# Reshaping a nanobody on the helical face of RibT

The surface covered by this nanobody lay across helices and an adjoining strand of RibT, a riboflavin biosynthesis protein from Sinobaca. Hydrophobic side chains sat between the helices, bordered by glutamines and charged residues. All structures and binding effects here were computed, not measured, and may be mistaken.

Target sequence: MFMKFKPAQRKIAMGLLSYTPEEKSIKLLLETVQKYETESSWELFLWKEKEDIVGVIGIVNETENTVRLQHLCINPSYRGEGLGRKMVEVMQQRLQKNMVPSDAVKSFLESCQQEETQST

Starting nanobody: QVQLQESGGGLVQPGGSLRLSCAASGLISFFKTWSWYRQAPGKERELVATTTFYGGDAQYADSVKGRFTISRDNAKNTVSLQMNSLKPEDTAVYYCNLISSFVSKKDEYWGQGTQVTVSS

Co-folded model of the target and the binder:
Amino acid sequence: MFMKFKPAQRKIAMGLLSYTPEEKSIKLLLETVQKYETESSWELFLWKEKEDIVGVIGIVNETENTVRLQHLCINPSYRGEGLGRKMVEVMQQRLQKNMVPSDAVKSFLESCQQEETQST
Amino acid sequence: QVQLQESGGGLVQPGGSLRLSCAASGLISFFKTWSWYRQAPGKERELVATTTFYGGDAQYADSVKGRFTISRDNAKNTVSLQMNSLKPEDTAVYYCNLISSFVSKKDEYWGQGTQVTVSS
Repeated sequence: MFMKFKPAQRKIAMGLLSYTPEEKSIKLLLETVQKYETESSWELFLWKEKEDIVGVIGIVNETENTVRLQHLCINPSYRGEGLGRKMVEVMQQRLQKNMVPSDAVKSFLESCQQEETQST
Repeated sequence: QVQLQESGGGLVQPGGSLRLSCAASGLISFFKTWSWYRQAPGKERELVATTTFYGGDAQYADSVKGRFTISRDNAKNTVSLQMNSLKPEDTAVYYCNLISSFVSKKDEYWGQGTQVTVSS
């Protein structure tokens, strides 16, 4: 279940975003979170399971009909359950826009493919 | 509603090349599977090439391996089929196929077909 990111949730958002390989330092994480706080085209959403915030999805509006998937991060304890796919599909349905991956997200998506091809 | 439109078919001499394209209009899932099928007169429709959003997973019919290459452009919602070293037995109507799934809905779409004729 998605909720829109608010500054009060900055610490947990940074924790989840730190799983992104490109977000290697606290300085870079702060810069990234600041973009989501201040740039209108950058939107961050948190995924809640019951009382736990376990994932984050970041999007960048590029055109009227297209968004870029900039971040997709999930607490490692919740990986392997298809949650990443569900988050992307739910977000795409909410936005009603075509979605293109960023380079930052491609490695995570390749991990999702391995899970689907390994039926056992 | 999603519609698929093929283009790029035509008449070509043996040994020649053609590039087929298929464009999707409307909203399609980030998690999608593209395929090219073909049907020659009096024969069953057969799978030619397929690929998913993951990439690197293209699969081909044995009869076209090494000669045909499937590729996609996620930003434009298009798939292409590069056909090299064409033979008379490649003569067929080529169909674009898209499997697009969202959390609540999984749909299959077909193009109208484009004719490829390989003849002296």

Numbering is sequential along each chain, not an antibody scheme, and substitutions always refer to the binder. At the start, CDR1 lay over the target's V88, Q92 and Q96 to P101, CDR2 reached its L109 and Q113, and CDR3 met the helix carrying R85, E89 and Q93. Each mutant was built on and compared with the reference, the best design so far, and its substitutions were kept only if it became the new reference.

## L27W, F30I and G55N

L27W, F30I and G55N were predicted to strengthen binding, and this mutant became the reference. W27 kept the leucine's packing along the target's Q92 and Q96 to N98, reached Q93, and hydrogen-bonded to Q96, as an indole can and leucine's side chain cannot. The smaller I30 gave up target L69, V88 and V100 but held M99, P101 and L109, while binder F31 spread onto target F108 and C112. Position 55 made no lasting contact. Either CDR1 change could have supplied the gain.

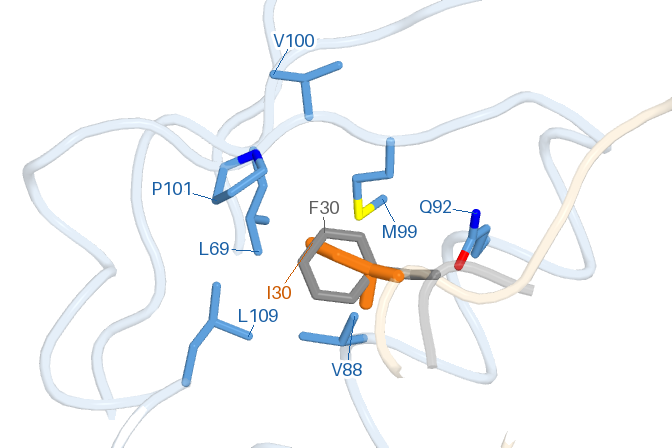
F30I, with the old side chain gray, the new one orange, and target residues including V88, M99, P101 and L109 blue. In every panel, a dashed line is a polar contact in that particular model; the text follows the consensus of the predictions, so the two can differ.

## K32V and S101K

K32V and S101K left the nanobody an about equally good binder in the prediction, so the reference stayed. V32 only grazed the target's Q113, where the lysine had held nothing. Position 101 traded a hydrogen bond to target E116 for a backbone bond to R85, and that exchange may have evened out.

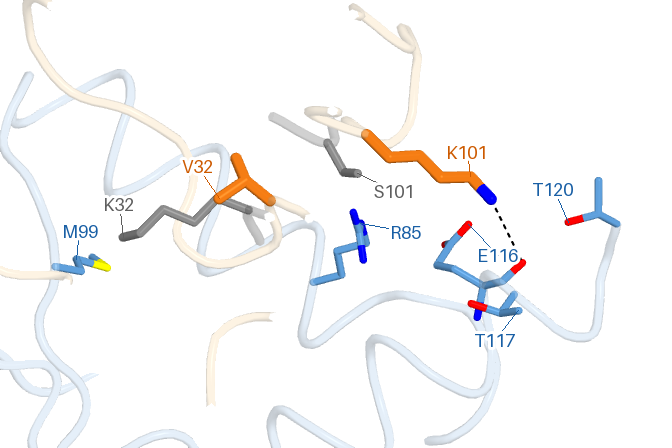
S101K and K32V, with target R85, M99 and E116.

## W27Q and V103Y

W27Q and V103Y were modeled next and appeared to impair binding. Q27 bonded to the backbone of target Q96 but lost the ring's packing on Q92, Q93, K97 and N98. Y103 kept the backbone bond to target E89 and swapped R85 for Q93. I suspect a hydrogen bond at 27 could not make up for the lost flat surface.

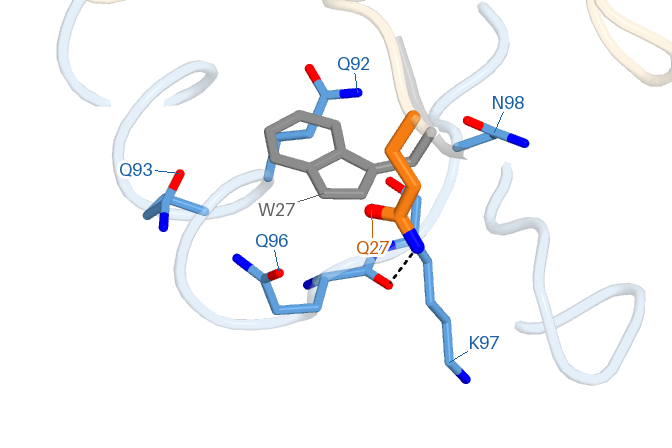
W27Q beside target Q92, Q93 and Q96 to N98.

## I28N, I30H and K106H

I28N, I30H and K106H were predicted to weaken binding greatly, and no reliable pose emerged. In the reference, I30 had covered the target's M99, P101 and L109, a greasy patch probably ill suited to histidine. Binder K106 had formed a salt bridge with target E116, which a mostly neutral histidine would struggle to keep.

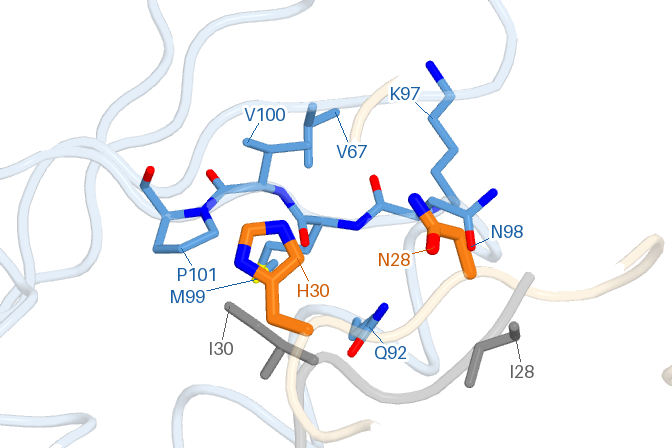
I30H and I28N laid onto the earlier design's pose, with target Q92, N98, M99 and P101.

## I28Y, I30W and T52Q

I28Y, I30W and T52Q made for a far weaker predicted binder whose placement was uncertain. The backbones of I28 and I30 had bonded to the target's Q92, that of I28 also to N98, and T52 had rested on Q113. Bulky rings may have pushed CDR1 out of that close register.

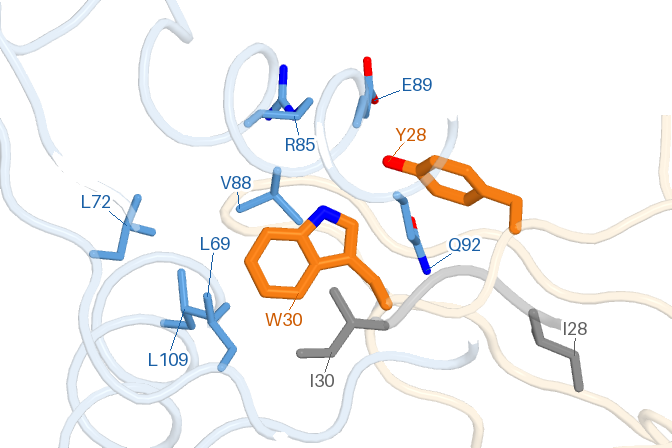
I30W and I28Y, with target L69, V88, Q92 and L109.

## W27F, F31M and F53Y

With W27F, F31M and F53Y modeled, binding appeared severely impaired and the complex was poorly defined. Phenylalanine lacked the indole NH available for bonding to target Q96. Methionine replaced a rigid ring that had spanned both target helices, from V88 to C112, and tyrosine added a hydroxyl where F53 had met C112 and Q113. Conservative as each change looked, their costs may have added up.

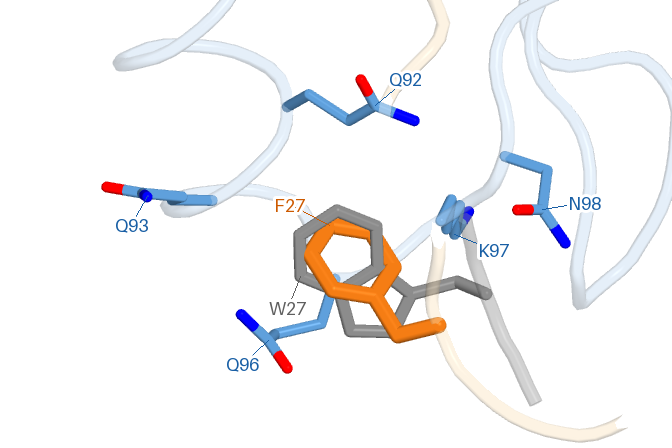
W27F beside target Q92, Q96 and N98.

## W27P, S29T and I30W

W27P, S29T and I30W sharply weakened predicted binding, leaving no trustworthy pose. S29 had only brushed the target's Q92, so the other positions seemed likelier causes. Proline removed the indole and constrained the backbone beside I28, while tryptophan may have crowded target M99 and P101.

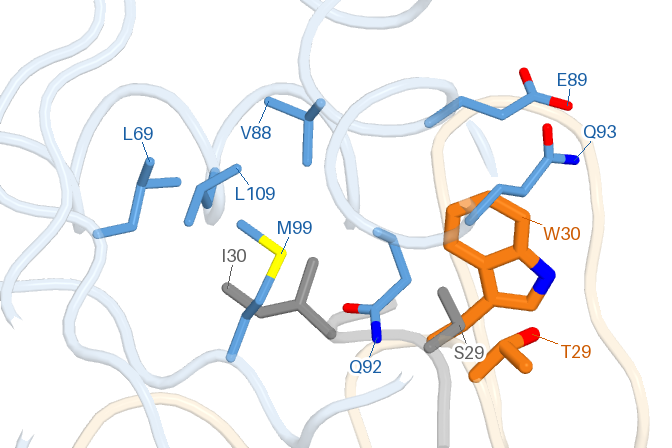
I30W and S29T, with target V88, Q92, M99 and L109.

## V103L and S104G

V103L and S104G left the nanobody a stronger binder by prediction, and both were carried forward. L103 retained the valine's packing and backbone bond to target E89 but released R85, which now hydrogen-bonded to binder S101. Position 104 had no stable contact before or after. Glycine may have let CDR3 settle more comfortably, though the contacts hardly explained the gain.

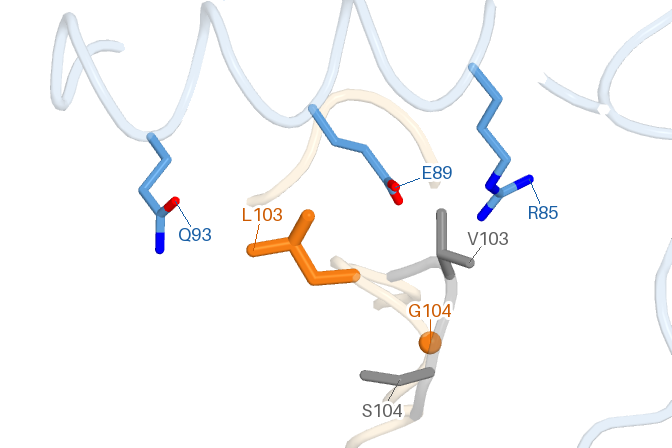
V103L and S104G, with target R85, E89 and Q93.

## I28W, F53V and N55L

Modeling I28W, F53V and N55L suggested greatly impaired binding, without a dependable pose. N55 had scarcely reached the target's E110. More plausibly, tryptophan disturbed the backbone bonds from position 28 to target Q92 and N98, or valine fell short of L109 and Q113, where F53 had lain.

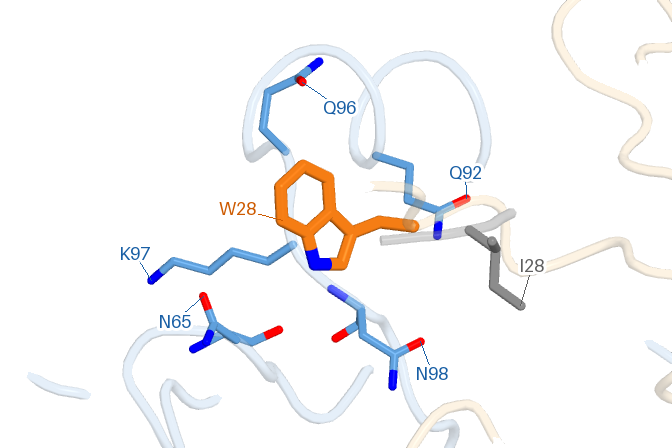
I28W, with target N65, Q92 and Q96 to N98.

## S29R, F53L and K106L

S29R, F53L and K106L were expected to weaken binding heavily, and the nanobody could not be placed with confidence. Binder K106 had no persistent contact in this reference, and S29 was marginal. Losing the ring against the target's L109 and Q113 may have mattered, as may bringing a long, charged arginine near Q92.

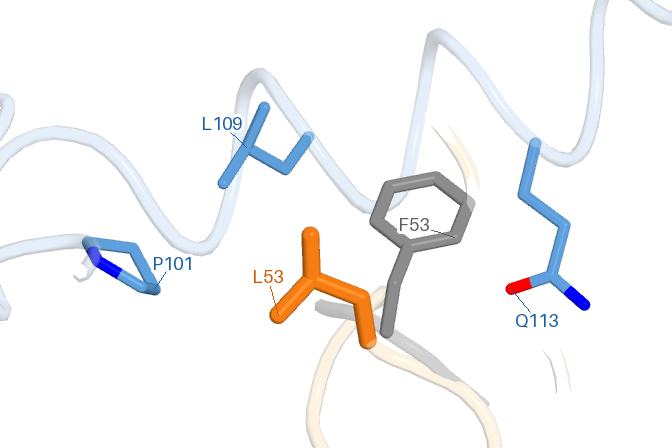
F53L laid onto the earlier design's pose, with target P101, L109 and Q113.

## I28S, F31Y and F53W

I28S, F31Y and F53W gave a much weaker computed binder with an unresolved pose. F31 had sat among the target's V88, L109 and C112, where a hydroxyl might be buried without a partner. Serine may have loosened CDR1 at its backbone bonds, and tryptophan added bulk where F53 had met target Q113.

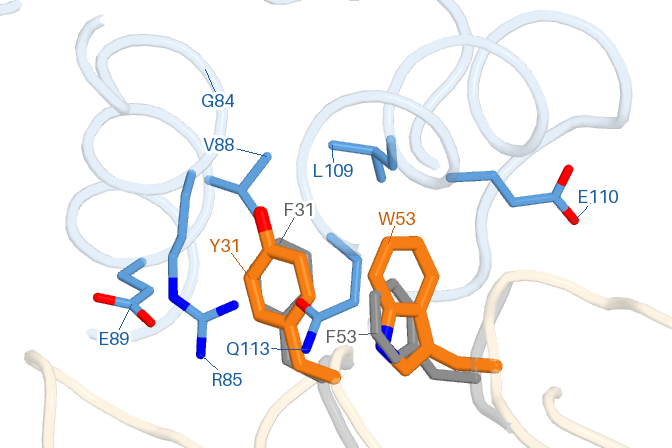
F31Y and F53W, with target R85, V88, L109 and Q113.

## G26L, I30E and F53L

In the model, G26L, I30E and F53L appeared to impair binding drastically, and no convincing complex formed. A carboxylate against the target's M99 and P101 would be costly to strip of water, making I30E a natural suspect. However, position 53 also lost its ring, and leucine replaced a flexible glycine near target N98.

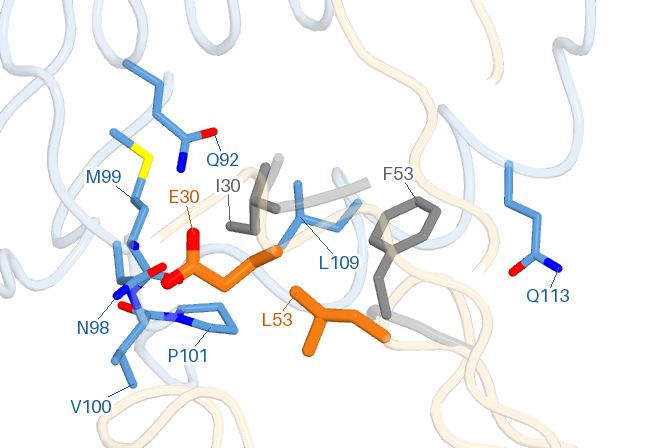
I30E and F53L laid onto the earlier design's pose, with target M99, P101, L109 and Q113.

## W27L, Y54T and F102L

W27L, Y54T and F102L weakened binding in the prediction. L27 lost the packing on target Q92 and the hydrogen bond to Q96. T54 no longer held target L109, E110 or Q113, and L102 kept E89 but lost Q93. Each aromatic had given way to something that covered less, and new hydrogen bonds elsewhere apparently did not compensate.

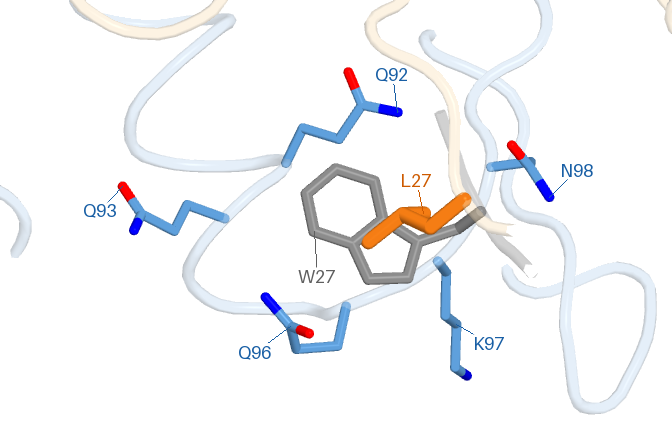
W27L beside target Q92, Q93 and Q96 to N98.

## F31Y and F53A

F31Y and F53A left a far weaker binder in the calculation, with no credible pose. Both positions had packed on the target's L109. A hydroxyl at 31 and a bare methyl at 53 could each have spoiled that nonpolar contact, and this pair could not tell them apart.

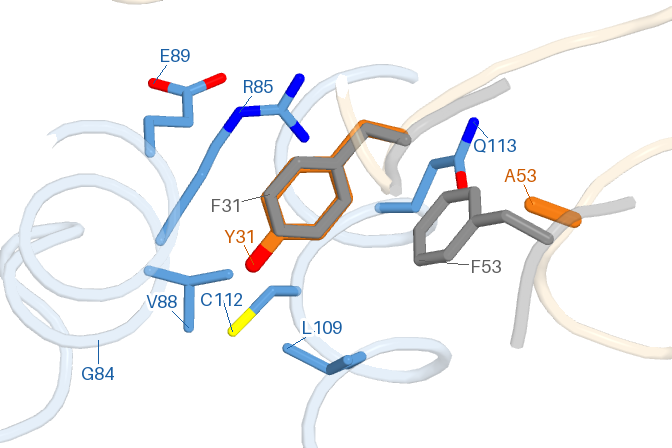
F31Y and F53A, with target V88, L109, C112 and Q113.

## I30F, T52S and Y54V

I30F, T52S and Y54V were modeled together and appeared to impair binding. F30 reached the target's L69, V88 and L109 as well as the isoleucine's M99 and P101. S52 let go of target Q113, while V54 touched the same residues as the tyrosine, presumably over less area. Wider contact at 30 was thus no guarantee of improvement, although the loss may have come from CDR2.

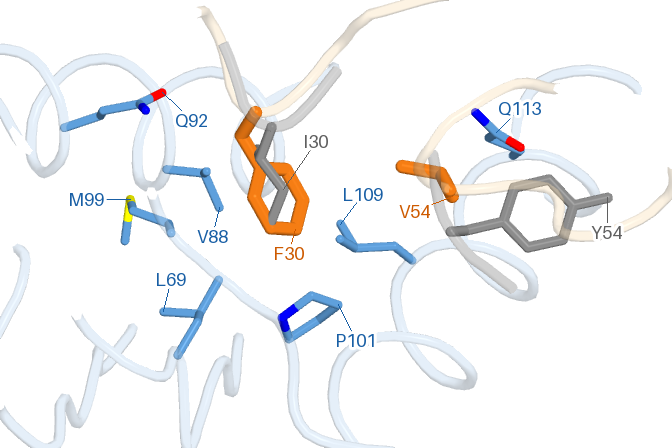
I30F and Y54V, with target L69, V88, M99, L109 and Q113.

## G26T, K32G and T52K

G26T, K32G and T52K were predicted to strengthen binding, making this mutant the reference. T26 and G32 had no lasting target contact, and K52 only skimmed the target's E110 and Q113, where threonine had packed on Q113. The additions came elsewhere: binder Y54 hydrogen-bonded to target Q113, the S101 backbone bonded to R85, and F102 packed on Q92. The benefit was probably indirect, through loop positioning.

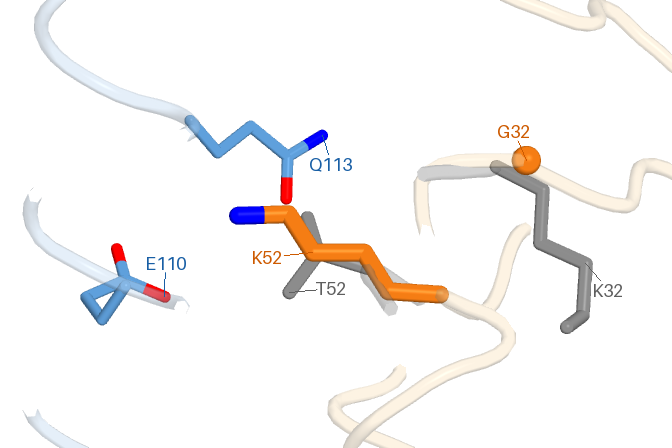
T52K and K32G, with target E110 and Q113.

## W27L and L103I

W27L and L103I made the nanobody a far weaker predicted binder. L27 lost the target's N98 and the hydrogen bond to Q96. I103 kept its backbone bond to target E89 but packed on V90 instead of E89 and Q93. Binder I28, I30 and S101 also lost their holds on target N98, L109 and R85, respectively, suggesting that the whole interface had shifted.

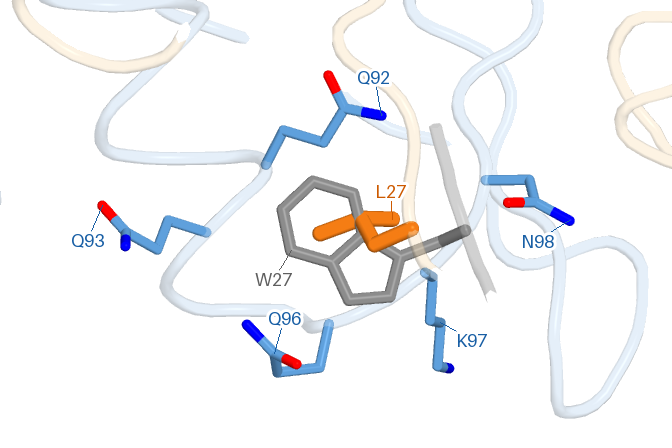
W27L against target Q92, Q96, K97 and N98.

## S29R, F31W and Y54E

Once modeled, S29R, F31W and Y54E appeared to impair binding profoundly, and the pose was in doubt. Tryptophan may have been too large for F31's place between the target helices. Y54 had packed on target L109 and hydrogen-bonded to E110 and Q113, so glutamate probably exchanged a useful ring for repulsion from E110. Arginine's part near target Q92 was unclear.

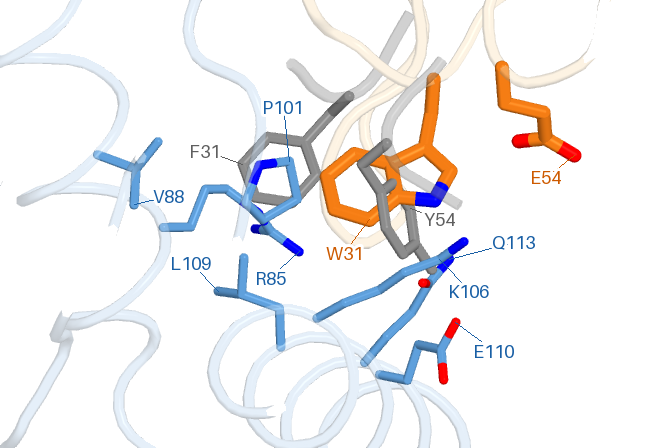
F31W and Y54E, with target V88, L109, E110 and Q113.

## W27L, K52R and Y54T

W27L, K52R and Y54T greatly weakened computed binding. R52 packed more firmly on the target's Q113, but T54 lost E110, and L27 again lost N98 and the bond to Q96. Binder I28, I30 and S101 shed the same contacts as with W27L and L103I, which pointed toward the shared loss of tryptophan without proving it.

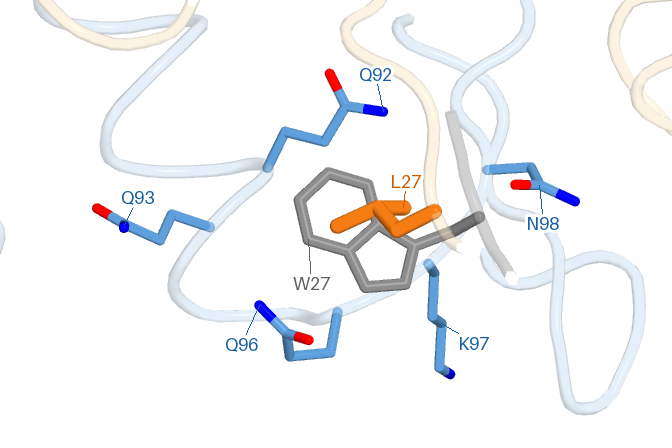
W27L with target Q92, Q93, Q96, K97 and N98.

## What RibT asked of a binder

The best design carried G26T, L27W, F30I, K32G, T52K, G55N, V103L and S104G. It was predicted to bind far better than the start, with a confidently modeled interface.

Final nanobody: QVQLQESGGGLVQPGGSLRLSCAASTWISIFGTWSWYRQAPGKERELVATTKFYNGDAQYADSVKGRFTISRDNAKNTVSLQMNSLKPEDTAVYYCNLISSFLGKKDEYWGQGTQVTVSS

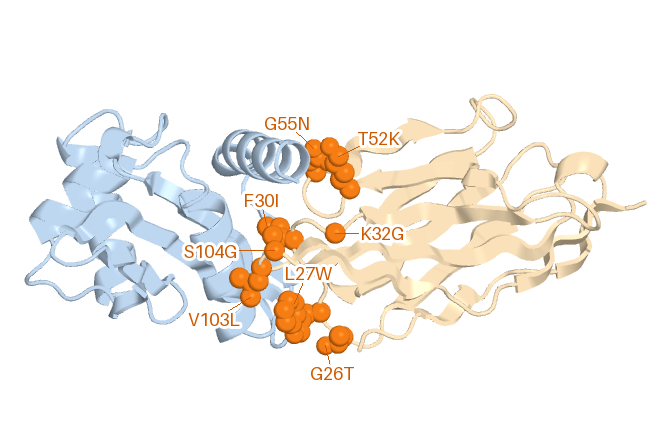
The whole final complex, with the target pale blue, the binder pale orange, and side chains that differ from the start as orange spheres.

No substitution was tested alone, so these preferences are inferences. The predictions favored a CDR1 with tryptophan at 27 over the target's Q92 and Q96 to N98, isoleucines at 28 and 30 with backbone bonds to Q92, and phenylalanine at 31 between the helices. Position 30 suited a moderate hydrophobe against target M99, P101 and L109.

In CDR2 they favored tyrosine at 54, to pack on target L109 and bond to E110 and Q113. Every replacement of F53 occurred in a much poorer mutant, although its role was uncertain, since the ring finally lay on target N98. In CDR3 they favored phenylalanine at 102 and leucine at 103 along target E89 and Q93, with the backbone of 103 bonded to E89.

The predictions argued against shrinking the aromatics at 27 and 54, placing polar groups or tryptophan at 30 or 31, and disturbing I28. Positions with little direct contact, such as 26, 32, 55 and 104, offered more room for change.